Target, a CopC domain-containing protein from Alphaproteobacteria: MFKTILTLLFIFYANISFSHSQLTDILPKNNIVYTKKPPKIELTFRSKVKLIKIDLNRKSGETKNIKLNLNSYKERTKKFTLPMPNITSGKYEIFWRALSPDGHIIKGKSVFEVK

Starting design, an 89-residue helical minibinder: SEAELQDQMDDLELLLEYNKKAHQSDLTPAEMAELVRVQRVLVADLEEARRQSRAYSPELQRRVQRTYDEAREALAQFEERDREMRAAQ

The predicted pose of the binder on its target:
Amino acid sequence: MFKTILTLLFIFYANISFSHSQLTDILPKNNIVYTKKPPKIELTFRSKVKLIKIDLNRKSGETKNIKLNLNSYKERTKKFTLPMPNITSGKYEIFWRALSPDGHIIKGKSVFEVK
Amino acid sequence: SEAELQDQMDDLELLLEYNKKAHQSDLTPAEMAELVRVQRVLVADLEEARRQSRAYSPELQRRVQRTYDEAREALAQFEERDREMRAAQ
Repeated sequence: MFKTILTLLFIFYANISFSHSQLTDILPKNNIVYTKKPPKIELTFRSKVKLIKIDLNRKSGETKNIKLNLNSYKERTKKFTLPMPNITSGKYEIFWRALSPDGHIIKGKSVFEVK
Repeated sequence: SEAELQDQMDDLELLLEYNKKAHQSDLTPAEMAELVRVQRVLVADLEEARRQSRAYSPELQRRVQRTYDEAREALAQFEERDREMRAAQ
């Protein structure tokens, strides 16, 4: 009985954590240092979403914001593949916002470095 | 906290501007209905934000109220177009 209750609480807690995360994969990988410029930015979601904004921000040296083009993605989809802009060595942040199926904004960020 | 509500308002305002731009395009009846559904959720979220803002600065209260009013006006326009498109079928 106690083990069953603890198992149910763990499942409940895990489900709550899972329901707040829609992004399942991102390239460049978060917190990775690359020796060569990664060729693409790629986001994969659990469900079909509308990606409404994605920016690439330089966080080291001269600050720069690059708004990435989403024109090829008119419909909801699970996977977004964008070419990496022509960037130099430095620390970068990807910041994105998407419209979930239930009509709410979801967002996140990822950081990487290019040596 | 007030910072969290300000951060949420950034997101809600972005979605409002996105929805207004979408409304200016050619839409199928299904796309128009979806836009109305999404805008209704946005208005409901802004109604809650307005309630929460009462605990915070007058400046934030005014920001939320303006965005709520704008979102309500947009919803009315979207609903009118949705009705017109359905009546034309």

The site spans strands and loops of the target, where hydrophobic Ile52, Leu99 and Ile105 lie among positively charged Lys50, Lys53, Arg76, Arg97 and Lys107. The binder meets it with helices 1 and 2, the second also reaching target Pro101, Gly103 and His104.

All structures and outcomes here are computed predictions, not measurements. Each mutant is made from and compared with the template, the best design so far.

## S53A and Y68L

Do S53A and Y68L hurt or help predicted binding? Neither. These binder positions, on helices 2 and 3, make no lasting target contact before or after mutation, which probably explains the tie. The starting design remains the template.

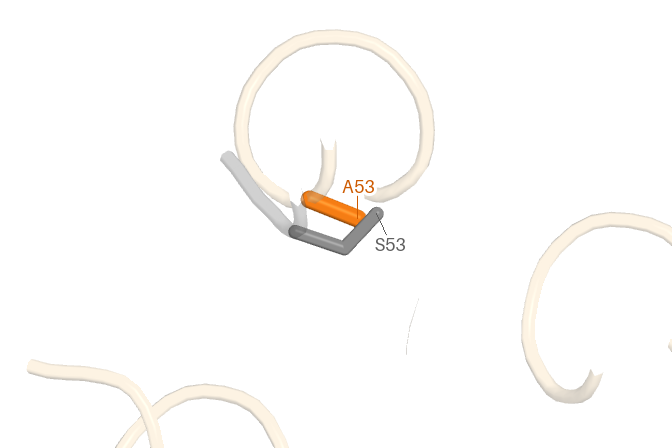
S53A, with no target residue near enough to draw; close-ups show old side chains gray, new ones orange and target residues blue. In every panel, a dashed line is a polar contact in that particular model; the description keeps to bonds found in a majority of the models.

## A22E and E31Q

How do A22E and E31Q affect the computed favourability of binding? It goes up. Neither original residue holds the target. Now Glu22 on binder helix 1 forms a salt bridge with target Lys50, and Gln31 on helix 2 hydrogen-bonds to target Glu75, which the old glutamate may have repelled. Either could explain the gain, and both enter the template.

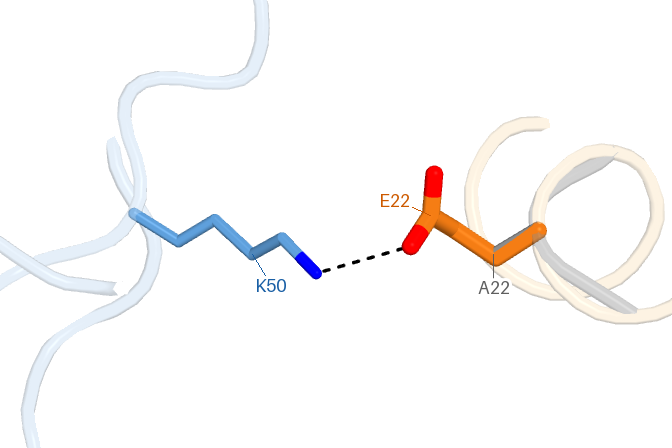
A22E beside target Lys50, with the old binder laid onto the new pose.

## D11H and V41A

Does predicted binding drop after D11H and V41A? Yes, sharply. In the template, Asp11 on helix 1 forms salt bridges with target Arg97 and Lys107 and rests against Ile105, while Val41 on helix 2 meets target Gly103 and His104. The mutant cannot be placed reliably. Lost charge and reduced packing are both plausible causes.

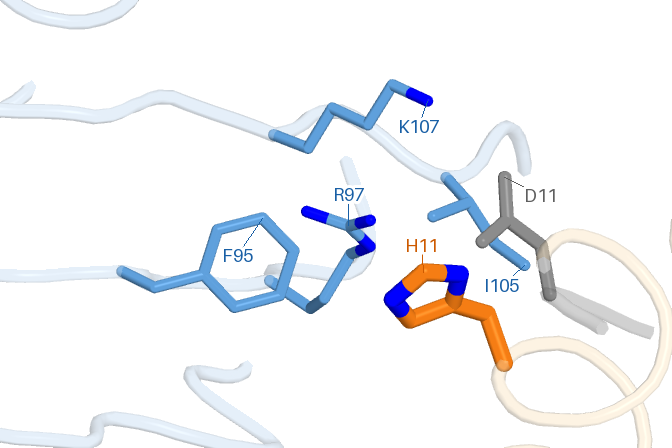
D11H among target Phe95, Arg97, Ile105 and Lys107.

## L15W

Is the L15W mutant predicted to bind worse than the template? Yes, far worse. Leu15 on binder helix 1 nestles against target Leu99 and Ile105, and with tryptophan no dependable binding arrangement emerges. The large indole ring is probably too bulky for this hydrophobic spot.

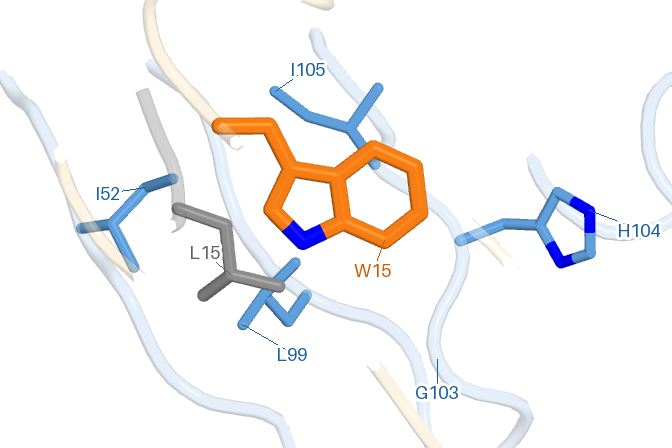
L15W near target Ile52, Leu99 and Ile105.

## L14Y and Y18Q

How does the mutant with L14Y and Y18Q fare in prediction? It fares worse. On binder helix 1, Leu14 lies against target Ile52, Lys53 and Arg97, and Tyr18 against target Lys50 and Ile52. The new Tyr14 gains a hydrogen bond to the Ile52 backbone but leaves Arg97, while Gln18 only grazes Ile52. Binder Asp7 also loses target Lys107, and binder Val41 loses target Gly103. One hydrogen bond apparently cannot repay these losses.

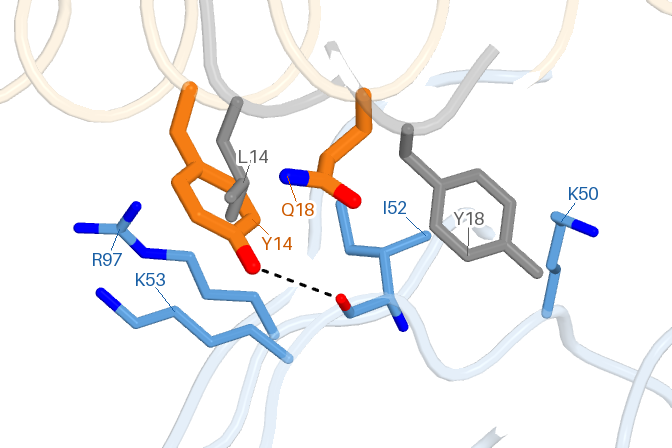
L14Y and Y18Q with target Lys50, Ile52, Lys53 and Arg97.

## D7L and R37N

Are D7L and R37N expected to help or hurt binding? They hurt. Binder helix 1 loses the salt bridge from Asp7 to target Lys107, and helix 2 loses the hydrogen bond from Arg37 to the backbone of target Pro101. Neither replacement makes steady contact. Removing a positive charge near target Arg76 seems insufficient compensation.

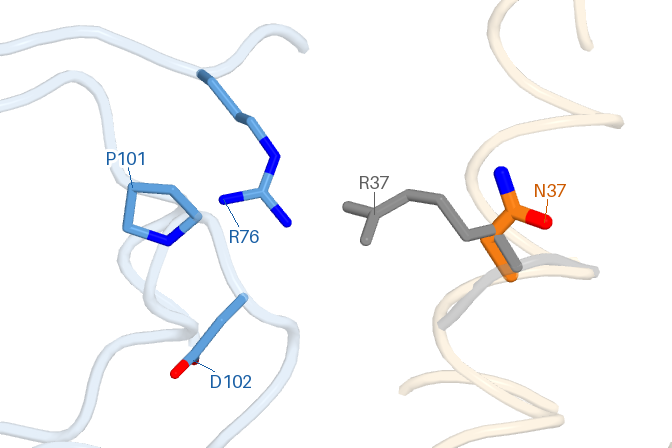
R37N near target Arg76, Pro101 and Asp102.

## Y18I and Q31H

What do Y18I and Q31H do to the modelled favourability of binding? It goes down. Binder Ile18 keeps target Ile52 but misses Lys50, and binder His31 drops the hydrogen bond to target Glu75. Some helix 1 contacts with target Arg97 and Lys107 also vanish, suggesting that the helix shifts.

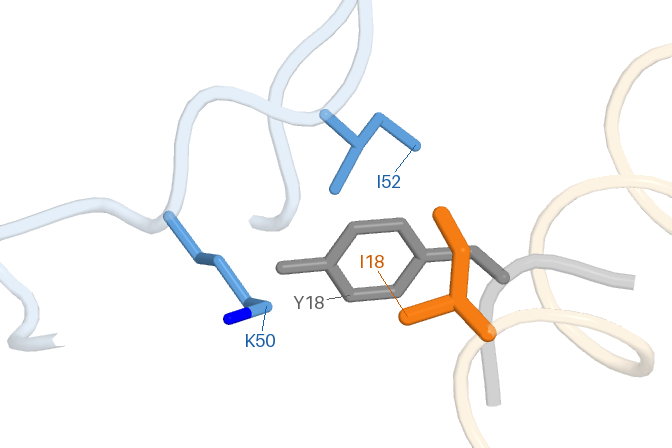
Y18I beside target Lys50 and Ile52.

## D11L and D45H

After D11L and D45H, does computed binding weaken? Yes, greatly. The mutations remove the binder carboxylate that pairs with target Arg97 and Lys107, and another on helix 2 that hydrogen-bonds to target His104. The mutant's placement is uncertain, and the two effects cannot be separated.

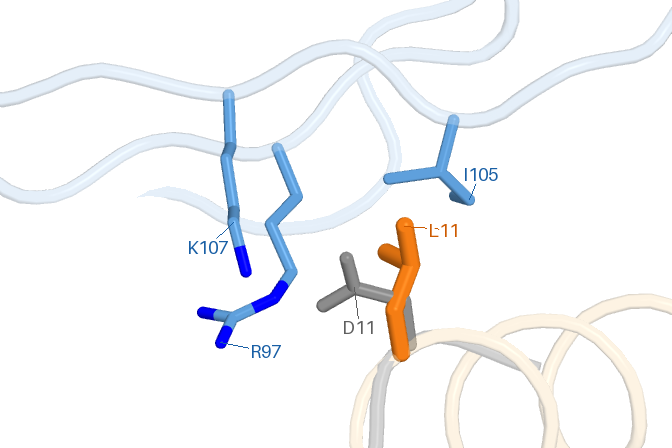
D11L laid onto the earlier design's pose, with target Arg97, Ile105 and Lys107.

## D11F

Is D11F worse than the template in predicted binding? Yes, much worse, with no trustworthy placement on the target. This time binder Asp11 is changed alone. Phenylalanine could in principle lean on target Ile105 but cannot form salt bridges with Arg97 and Lys107. Missing negative charge would also fit the histidine and leucine results.

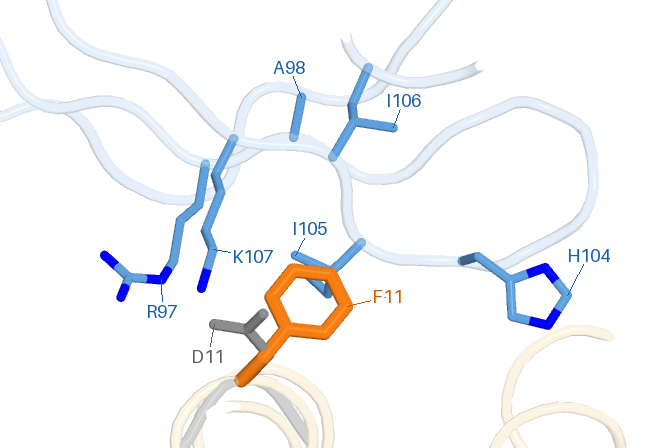
D11F laid onto the earlier design's pose, near target Arg97, Ile105 and Lys107.

## E4R and E22K

How does the mutant carrying E4R and E22K compare with the template? It is predicted to fare worse. Position 4 on binder helix 1 has no steady partner either way. Reversing the charge at binder position 22 breaks the salt bridge with target Lys50, a likely cost, and the lysine merely brushes target Lys74. Binder Gln31 also loses target Glu75.

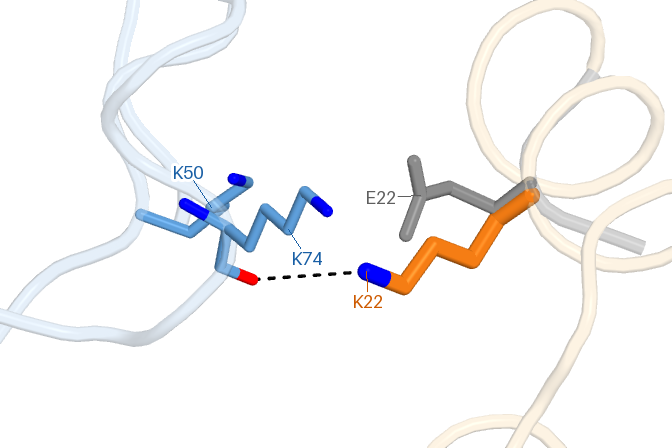
E22K with target Lys50 and Lys74.

## L14E and V41T

Do L14E and V41T help or hurt modelled binding? They hurt. Binder Glu14 gains salt bridges with target Lys53 and Arg97 but gives up Ile52. Binder Thr41 keeps target His104 but not Gly103, and binder Arg37 loses its bond to target Pro101. Hydrophobic packing may be worth more here than extra charge pairs.

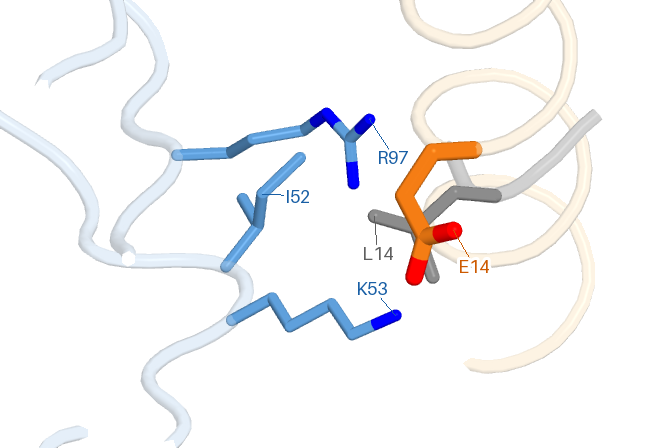
L14E among target Ile52, Lys53 and Arg97.

## E4P and Q65E

How does the predicted favourability of binding respond to E4P and Q65E? It rises, and both mutations join the template. Neither old residue has a steady target contact. Binder Pro4 just skims target Phe12, and Glu65 on helix 3 finds no partner, so the contacts do not explain the gain.

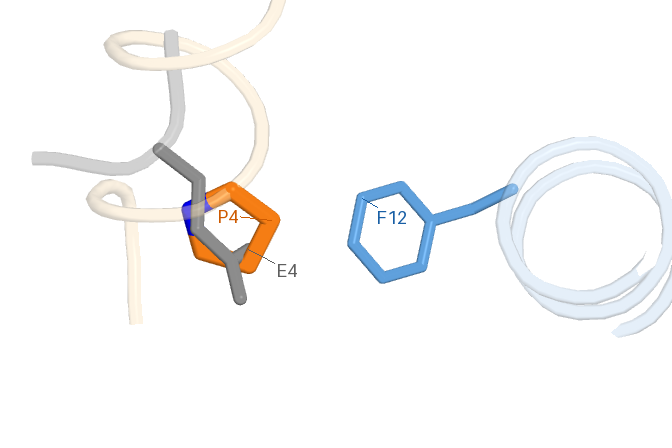
E4P beside target Phe12.

## V41N

Does expected binding fall with V41N? Yes, steeply. Binder Val41 sits against the target around His104, whereas asparagine makes no lasting contact. The two are similar in size, so the polar amide probably lacks the branched, nonpolar surface that suits this spot.

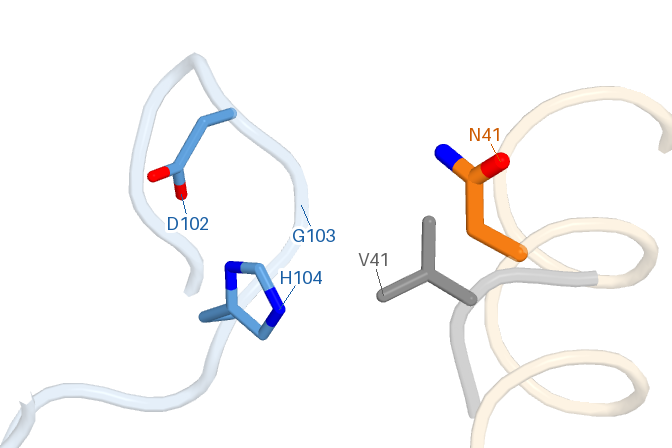
V41N near target Asp102, Gly103 and His104.

## E34D

Is the E34D mutant computed to bind worse than the template? No, it is better, and becomes the template. Both acids at this position on binder helix 2 form a salt bridge with target Arg76. The shorter aspartate may give up less freedom in doing so, though the contacts alone show no difference.

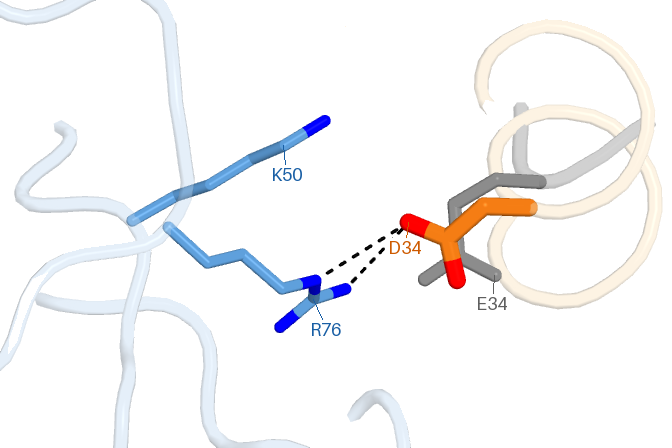
E34D with target Lys50 and Arg76.

## D34S and D45L

How is the mutant with D34S and D45L predicted to fare? Far worse, and its position on the target is unresolved. Binder helix 2 loses the acids that engage target Arg76 and His104. Both mutants that replace binder Asp45 do badly, but neither isolates its role.

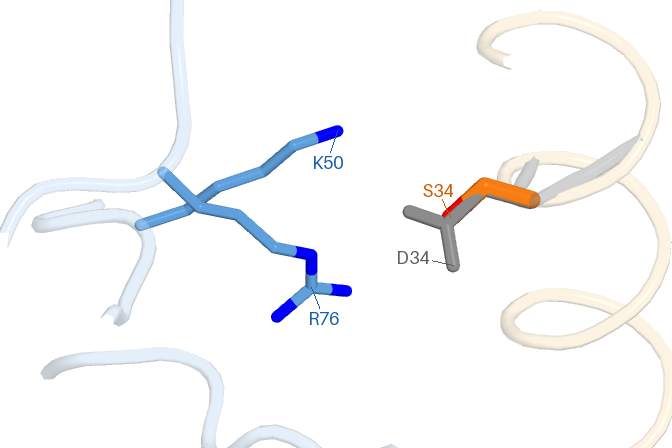
D34S laid onto the earlier design's pose, with target Lys50 and Arg76.

## Y18Q and D34E

Do Y18Q and D34E hurt or help computed binding? They hurt considerably. Binder Gln18 retains target Ile52 but loses Lys50, and binder Gln31 loses target Glu75. Binder Glu34 still pairs with target Arg76, yet undoes a favourable mutation. Several costs probably add up.

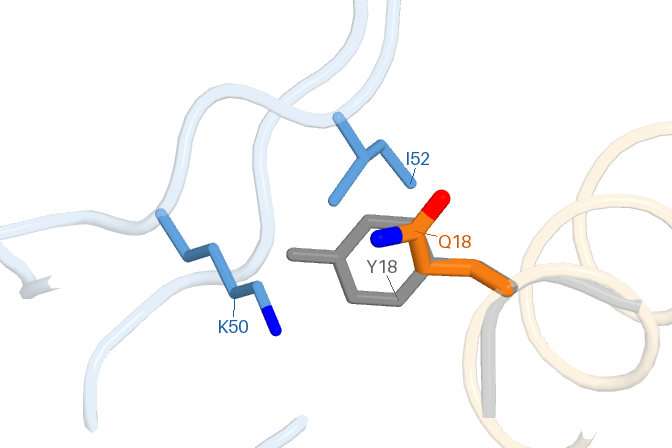
Y18Q beside target Lys50 and Ile52, with the old binder laid onto the new pose.

## L14G and E22D

How do L14G and E22D change the expected favourability of binding? It declines. Binder Asp22 preserves the salt bridge with target Lys50, but Gly14 has no side chain and scarcely reaches target Arg97. Binder Leu15 picks up target Ile52, while binder Asp45 loses target His104. The missing leucine seems the likelier cause.

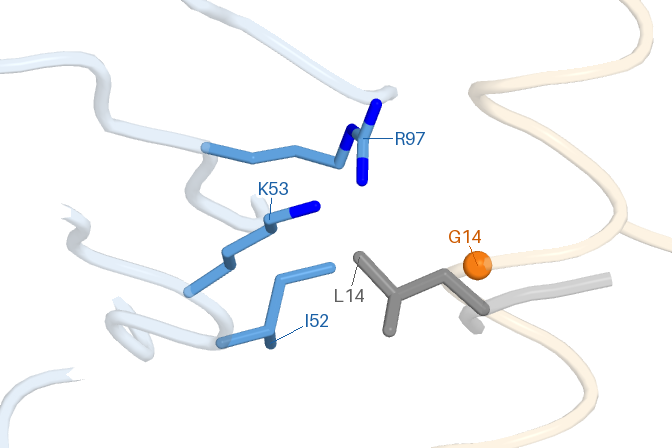
L14G with target Ile52, Lys53 and Arg97.

## What the target wants

The best design carries E4P, A22E, E31Q, E34D and Q65E. It is predicted to bind far better than the start, with a confidently modelled interface.

Its sequence: SEAPLQDQMDDLELLLEYNKKEHQSDLTPAQMADLVRVQRVLVADLEEARRQSRAYSPELQRRVERTYDEAREALAQFEERDREMRAAQ

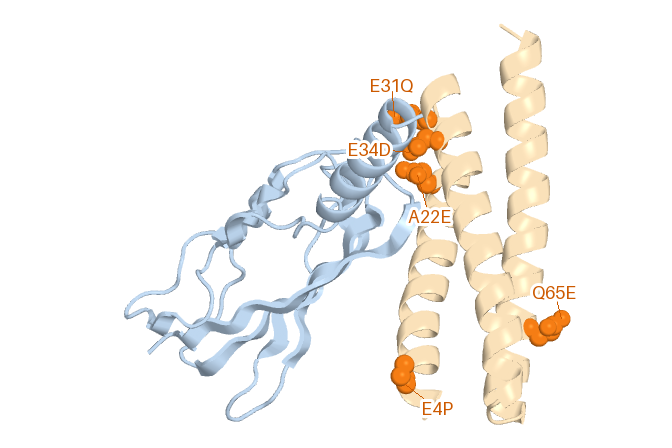
The final complex, with the target pale blue, the binder pale orange and side chains that differ from the start as orange spheres.

The predictions favor a close-fitting hydrophobic centre. Binder Leu14 and Tyr18 cover target Ile52 and the neighbouring lysines, binder Leu15 and Val38 meet target Leu99, and binder Val41 rests on target His104.

Around it, they favor acids facing positive charges: binder Asp11 with target Arg97 and Lys107, Glu22 with target Lys50, and Asp34, in preference to glutamate, with target Arg76. Binder Gln31, Arg37 and Asp45 add hydrogen bonds to target Glu75, Pro101 and His104, respectively. The salt bridge from binder Asp7 is absent in the final model, so it appears dispensable.

The clearest things to avoid in the binder are an uncharged residue at 11, a bulky ring at 15 and a polar amide at 41. Paired mutations also argue, less directly, against replacing Leu14, Tyr18 or Asp45, or placing a positive charge at 22.